Substitutions in a minibinder against an Enterobacterales DUF4160 domain-containing protein

The target was a DUF4160 domain-containing protein from Enterobacterales.

Target sequence: MPVILRLNGLKFFFYSNYGNPREPAHIHIRNAAGEAKFWTDGAVKVSRNDGFDTRTIRALTKMIEHNQTLFVEARNDYFS

Starting binder sequence: QPEMTEEEKEEERRMLEEFRRMAEEIEKDPDLSPEEMEAKLRRALEKYPGASEVQKIKLIDVALAVMLEFLRRKKQ

Predicted complex (target, then binder):
Amino acid sequence: MPVILRLNGLKFFFYSNYGNPREPAHIHIRNAAGEAKFWTDGAVKVSRNDGFDTRTIRALTKMIEHNQTLFVEARNDYFS
Amino acid sequence: QPEMTEEEKEEERRMLEEFRRMAEEIEKDPDLSPEEMEAKLRRALEKYPGASEVQKIKLIDVALAVMLEFLRRKKQ
Repeated sequence: MPVILRLNGLKFFFYSNYGNPREPAHIHIRNAAGEAKFWTDGAVKVSRNDGFDTRTIRALTKMIEHNQTLFVEARNDYFS
Repeated sequence: QPEMTEEEKEEERRMLEEFRRMAEEIEKDPDLSPEEMEAKLRRALEKYPGASEVQKIKLIDVALAVMLEFLRRKKQ
């Protein structure tokens, strides 16, 4: 599970699901307060949120939208 | 929750632009390893300890864009 970035206690990483390369593009974000998973293969959508409040999820969603192409390219490079 | 004043909005904008310039300057060094790049961005973020949780995420948004571009260039 490669970690893309660790800043201010946040880890940004994607999860390689062994044997299931058909899973849509996604990103995981984790810190001491919680963990969230976002789909990035179209409109950015939270798929799971454990511990982050609504304002934080909105801010994270916008951040991922701003960098969506780079997240997808980083994932594609990992699996290629 | 009270709306930010125009002064507070301007201060936030200035903070984000200042950080962006620092992050872009860090990225220009071609000899950095990915680990050194992350460490430098992390230290730069420490200059804003009074930032709100949402403001910290906005700063991380800037840092993430720089880090991902850096990693993409290192792939070459």

All structures described here, and every gain, loss or lack of change in binding, were estimated by computation rather than measured.

The first candidate carried p.Ile57Glu in helix 3 of the binder, where isoleucine had packed against target Ala59, Leu60 and Met63. It was predicted to lose much of its affinity relative to the starting design, which served as the initial reference. No reliable binding pose emerged, probably because a charged carboxylate is costly to bury against this nonpolar patch.

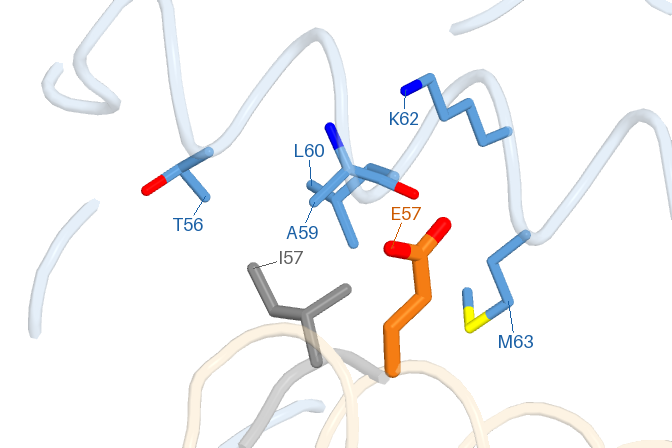
Binder p.Ile57Glu, with the old side chain in gray, the new one in orange and target residues, including Ala59, Leu60 and Met63, in blue. These views use one predicted model apiece and draw its polar contacts as dashes; the text goes by what most predictions agree on, which may be fewer bonds.

The substitution p.Ile60Trp enlarged a helix 3 residue that had rested among target Leu7, Asn8, Leu10 and Phe12. Predicted binding was diminished. The binder could not be placed with confidence, and the bulky indole may have exceeded the space available.

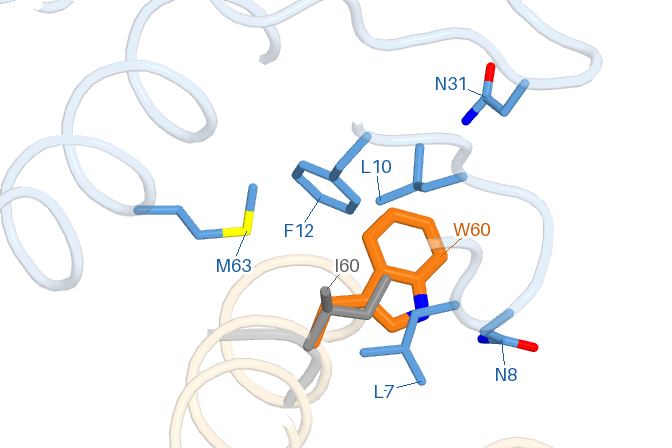
Binder p.Ile60Trp with target Leu7, Asn8, Leu10 and Phe12.

Further along helix 3, p.Leu68Arg replaced a leucine that had touched target Leu70 and Phe71. A large improvement was predicted, and this candidate became the reference. Arg68 formed hydrogen bonds to target Asn67 and the backbone of target His66. Elsewhere, binder Glu38 reached target Leu5, the backbone of binder Lys56 bonded to target Asn8, and binder Leu64 exchanged target Phe71 for Leu7. The gain may have come from the new polar contacts, or from a better seating of the binder once the leucine was gone.

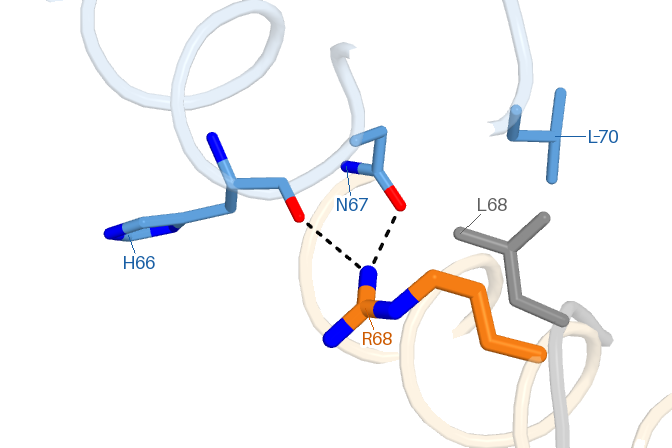
Binder p.Leu68Arg with target His66, Asn67 and Leu70, the previous binder superimposed on the new pose.

With Arg68 carried forward, p.Lys56Tyr altered a helix 3 lysine that had lain against target Asn8 and bonded to it through its own backbone. The modelled candidate engaged the target less well than the reference did. Tyr56 contacted target Leu7 and Leu10 instead, while binder Leu45 and Ile60 also lost touch with Asn8. The ring appeared to gain nonpolar contact at the expense of the fit around that target loop residue.

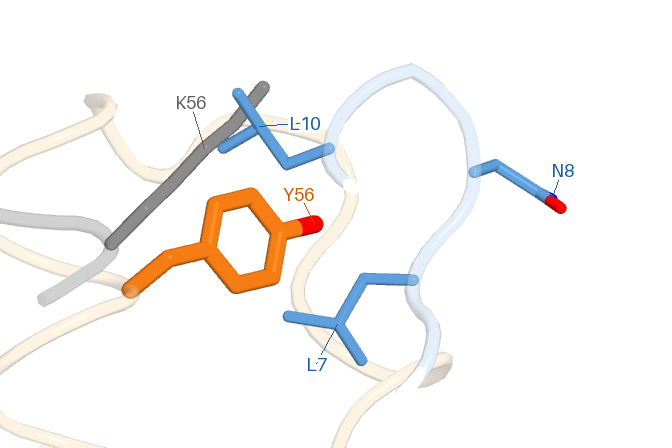
Binder p.Lys56Tyr beside target Leu7, Asn8 and Leu10.

In p.Val54Gln, a longer, polar side chain replaced a helix 3 valine that had leaned on target Arg55. The candidate fell far below the reference in predicted binding. Gln54 kept that contact and added a hydrogen bond to target Thr56, but the bond between binder Glu53 and target Asn31 disappeared. The new bond probably did not repay the cost of accommodating a larger residue.

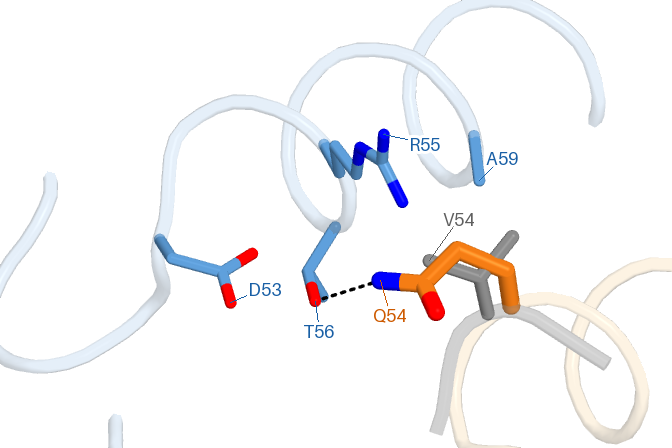
Binder p.Val54Gln near target Asp53, Arg55 and Thr56.

In helix 2, p.Leu45Phe changed a residue that had packed against target Leu7 and Asn8. The resulting binder was expected to bind less well. Phe45 touched the same residues, but binder Glu38 lost contact with target Leu5, and binder Arg42 lost its hydrogen bond to the backbone of target Arg6. The larger ring may have nudged helix 2 away from the target strand.

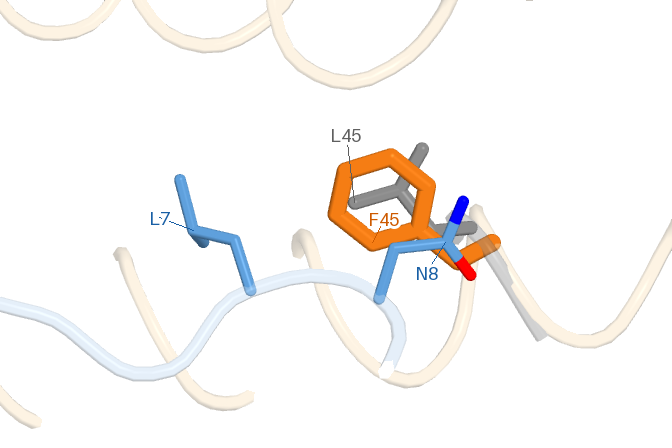
Binder p.Leu45Phe with target Leu7 and Asn8.

The substitution p.Arg42Tyr removed the helix 2 arginine that had bonded to the backbone of target Arg6. This variant was predicted to lose affinity. Tyr42 lay against target Leu7 without making that bond, and binder Leu64 no longer reached Leu7. Aromatic packing seemed a poor exchange for a polar link to the strand.

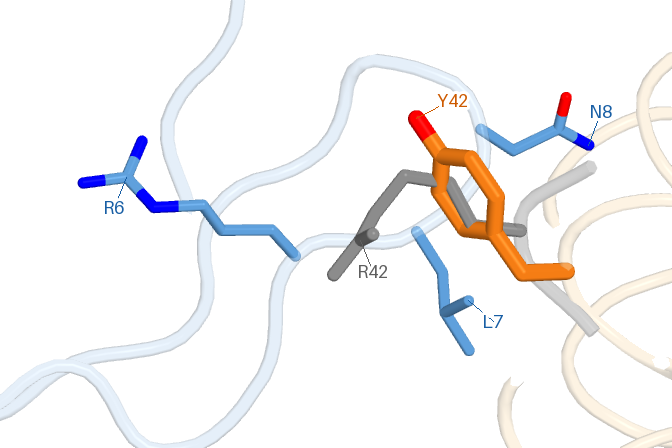
Binder p.Arg42Tyr alongside target Arg6, Leu7 and Asn8.

Another candidate, p.Val54Tyr, put an aromatic ring where valine had contacted target Arg55. Computed binding was sharply reduced. Tyr54 still touched Arg55, but binder Glu38 lost its contacts with target Leu5 and the Arg6 backbone. Together with the glutamine result, this suggested that extra bulk at position 54 disturbed other parts of the interface.

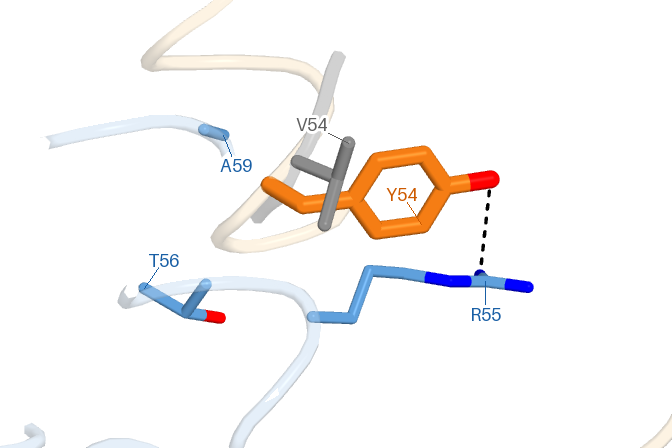
Binder p.Val54Tyr near target Arg55, Thr56 and Ala59.

With p.Leu45Thr, a smaller, more polar residue replaced the leucine lying against target Leu7 and Asn8. A severe impairment was predicted. Thr45 retained only Asn8, and the bond from binder Arg42 to the target Arg6 backbone was lost. Threonine was probably too short to cover Leu7, and its β-branched side chain is also less suited to a helix.

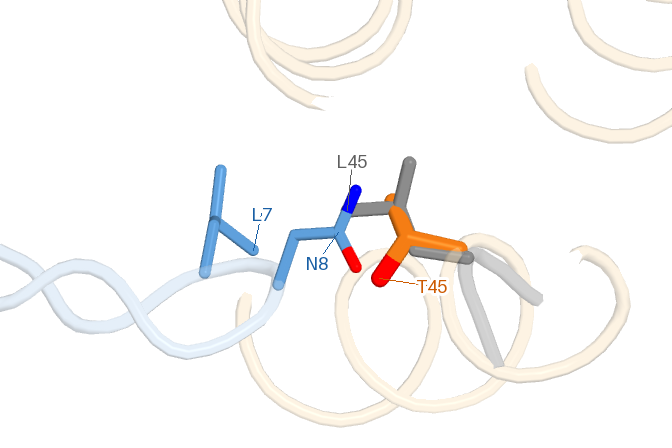
Binder p.Leu45Thr with target Leu7 and Asn8.

The substitution p.Leu59Met involved a helix 3 residue that had only grazed target Asn8. With methionine in place, modelled engagement was weaker than for the reference. Met59 remained just as peripheral, although binder Leu64 lost contact with target Leu7. The contacts at position 59 did not explain the decline.

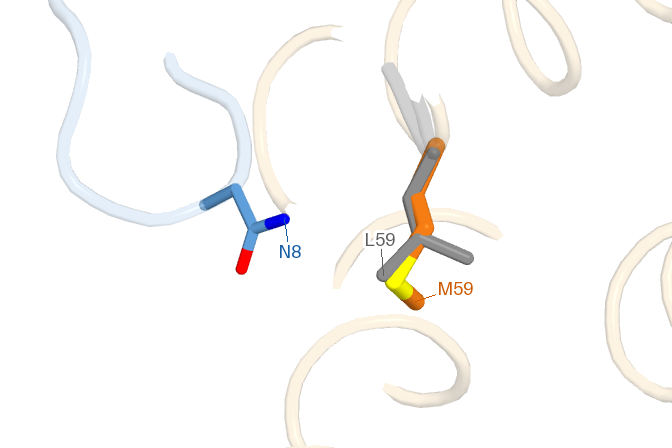
Binder p.Leu59Met and target Asn8.

In p.Arg68Gly, the side chain that had bonded to target Asn67 and the His66 backbone was removed altogether. The candidate roughly matched the reference in predicted binding, and Arg68 was retained. Gly68 made only marginal contact with target Leu70, while the backbone of binder Ala65 bonded to target Asn67 and binder Leu64 exchanged target Leu7 for Phe71. The arginine's bonds thus appeared replaceable, and its earlier benefit may have owed much to the removal of leucine.

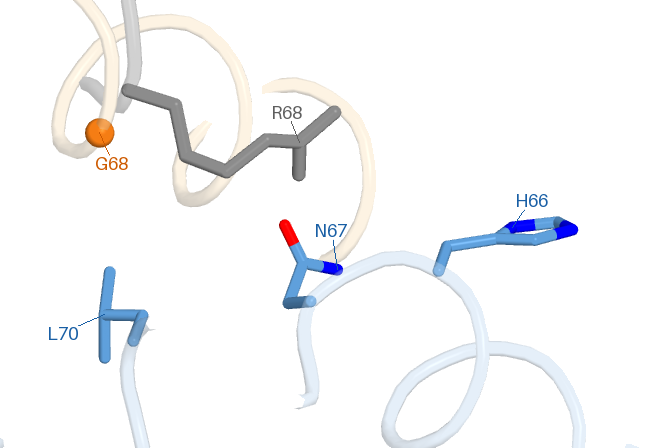
Binder p.Arg68Gly with target His66, Asn67 and Leu70.

The substitution p.Leu64Ser shortened a helix 3 residue that had packed against target Leu7, Met63 and Asn67. This binder was expected to bind far worse. Ser64 formed a hydrogen bond to Asn67 but gave up the packing, and binder Glu38 lost its hold on target Leu5 and Arg6. A small hydroxyl side chain probably left a largely hydrophobic space unfilled.

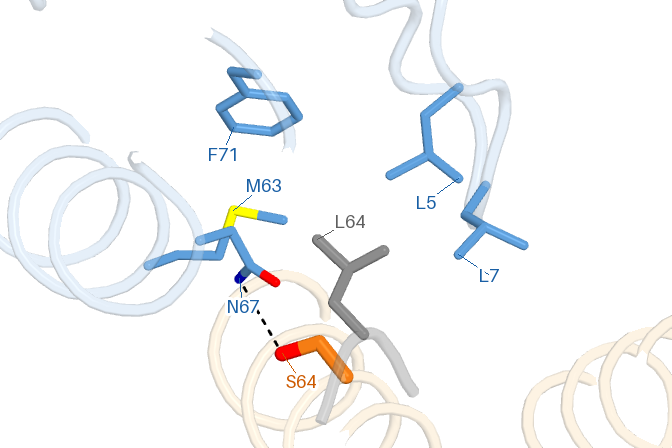
Binder p.Leu64Ser among target Leu5, Leu7, Met63 and Asn67.

In p.Ile60Arg, a positive charge was placed where isoleucine had contacted target Leu7, Asn8, Leu10 and Phe12. The variant was predicted to suffer a large loss of affinity. Arg60 kept only Leu10, and hydrogen bonds from binder Arg42, Glu53 and Lys56 to the target were lost. The long, charged side chain was apparently incompatible with this nonpolar site.

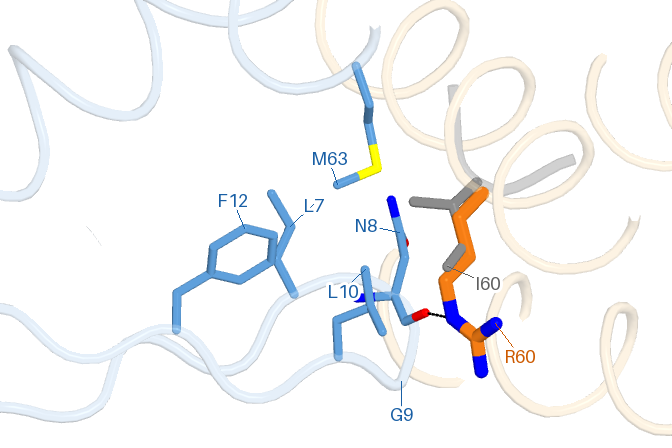
Binder p.Ile60Arg among target Leu7, Asn8, Leu10 and Phe12.

The substitution p.Glu53His exchanged a helix 3 glutamate that had formed a hydrogen bond with target Asn31. Predicted binding was greatly diminished. His53 still bonded to Asn31, but binder Glu38 lost its bond to the target Arg6 backbone, as did the binder Lys56 backbone to target Asn8. Glutamate's reach or charge may have mattered beyond the local bond.

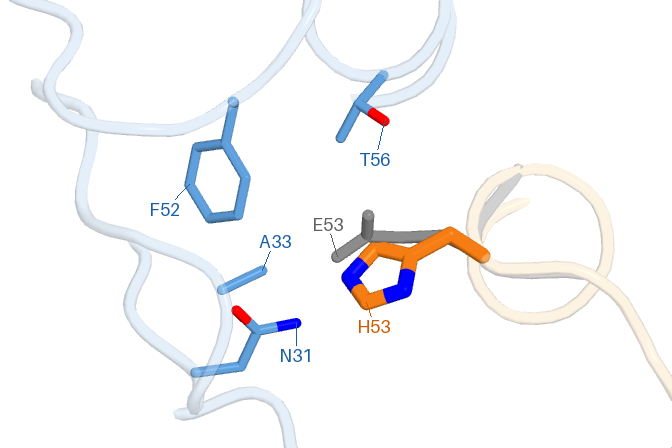
Binder p.Glu53His near target Asn31, Ala33, Phe52 and Thr56.

With p.Arg68Asp, the charge was reversed at the position that had bonded to target His66 and Asn67. The prediction pointed to an impairment. Asp68 scarcely reached target Leu70, and binder Glu53 lost its bond to target Asn31, although binder Lys75 gained a salt bridge with target Glu73. Since glycine had been tolerated, the cost more likely arose from introducing a carboxylate than from removing arginine.

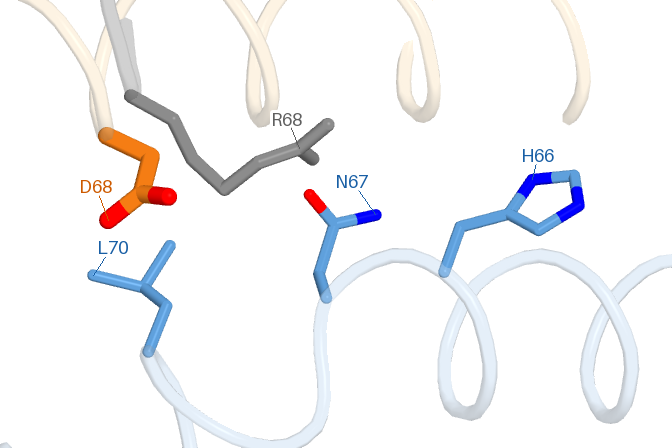
Binder p.Arg68Asp with target His66, Asn67 and Leu70.

The substitution p.Ile60Phe kept a hydrophobic residue at the site bordered by target Leu7, Asn8, Leu10 and Phe12. The target was predicted to be engaged less well than by the reference. Phe60 touched target Leu7 and Met63 but not the other former partners, and binder Leu45 and Lys56 lost interactions with target Asn8. As with tryptophan, hydrophobicity seemed insufficient without isoleucine's compact shape.

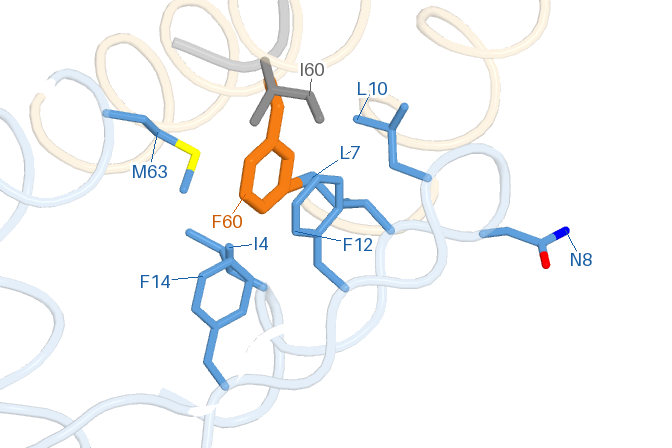
Binder p.Ile60Phe among target Leu7, Asn8, Leu10, Phe12 and Met63.

In p.Arg68Met, a flexible, nonpolar side chain replaced the arginine bonded to target His66 and Asn67. The candidate underperformed the reference in computed binding. Met68 rested on target Leu70, as the starting leucine had, and formed no hydrogen bonds. A hydrophobic side chain here may have given up the polar contacts without permitting the backbone approach seen with glycine.

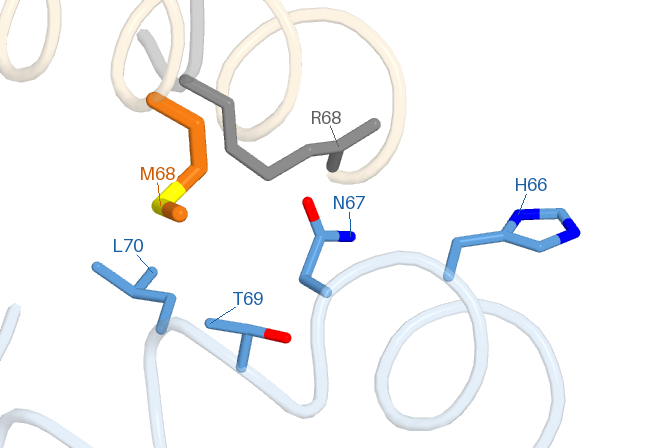
Binder p.Arg68Met beside target His66, Asn67, Thr69 and Leu70.

The substitution p.Leu64Asn introduced an amide of similar size to the leucine that had contacted target Leu7, Met63 and Asn67. The binder was expected to bind more weakly. Asn64 touched target Ile4 and Leu70 and bonded to the Ile4 backbone, while binder Glu38 and Arg42 lost their bonds to the target Arg6 backbone. The new contacts may have softened the loss relative to serine without replacing leucine's nonpolar packing.

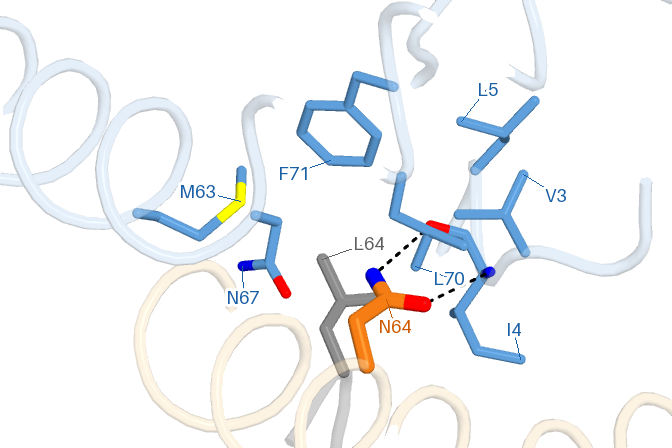
Binder p.Leu64Asn among target Ile4, Met63, Asn67 and Leu70.

In p.Arg42Asn, a short, neutral amide replaced the helix 2 arginine bonded to the target Arg6 backbone. An improvement was predicted, and the candidate became the reference. Asn42 bonded to the backbone at target Arg6 and Asn8 and packed against Leu7. Binder Gln1 also gained contact with target Arg55, whereas binder Leu45 lost target Leu7 and binder Arg68 lost its bond to target His66. Asparagine can both donate and accept hydrogen bonds, which probably suited this stretch of backbone better than arginine or tyrosine did.

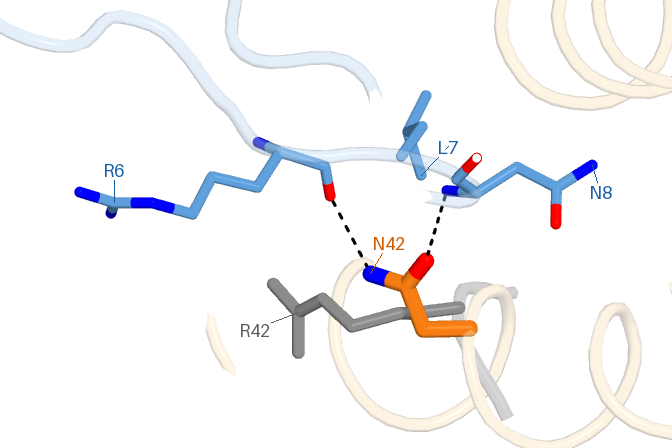
Binder p.Arg42Asn alongside target Arg6, Leu7 and Asn8.

The best design in the series combined p.Arg42Asn with p.Leu68Arg. It had a confidently modelled interface and was predicted to bind far better than the starting design.

Final binder sequence: QPEMTEEEKEEERRMLEEFRRMAEEIEKDPDLSPEEMEAKLNRALEKYPGASEVQKIKLIDVALAVMREFLRRKKQ

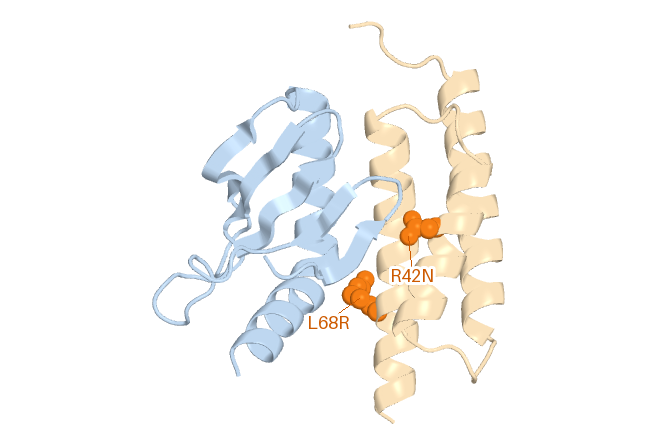
The final complex, with the target in pale blue, the binder in pale orange and the side chains that differ from the start as orange spheres.

Overall, the predictions favored an aliphatic core on binder helix 3: Ile57 against target Ala59, Leu60 and Met63; Ile60 against target Leu7, Leu10, Phe12 and Met63; and Leu64 against target Leu5, Leu7 and Met63. Charged or polar replacements in this core were disfavored, as were aromatic rings at position 60. Nearby, binder position 54 did best with a small valine and position 45 with leucine, while Lys56 and Leu59 were preferred to tyrosine and methionine, respectively.

Around that core, the predictions favored polar side chains of suitable reach: binder Glu38 and Asn42 along the target backbone from Arg6 to Asn8, and binder Glu53 at target Asn31. Binder Asp61 bonded to target His66 and Asn67 but was not varied. At binder position 68, arginine or glycine was preferred to leucine, methionine or aspartate. The substitutions to avoid, by these predictions, included those that added bulk or a local contact while loosening the existing links to target Arg6, Asn8 and Asn31.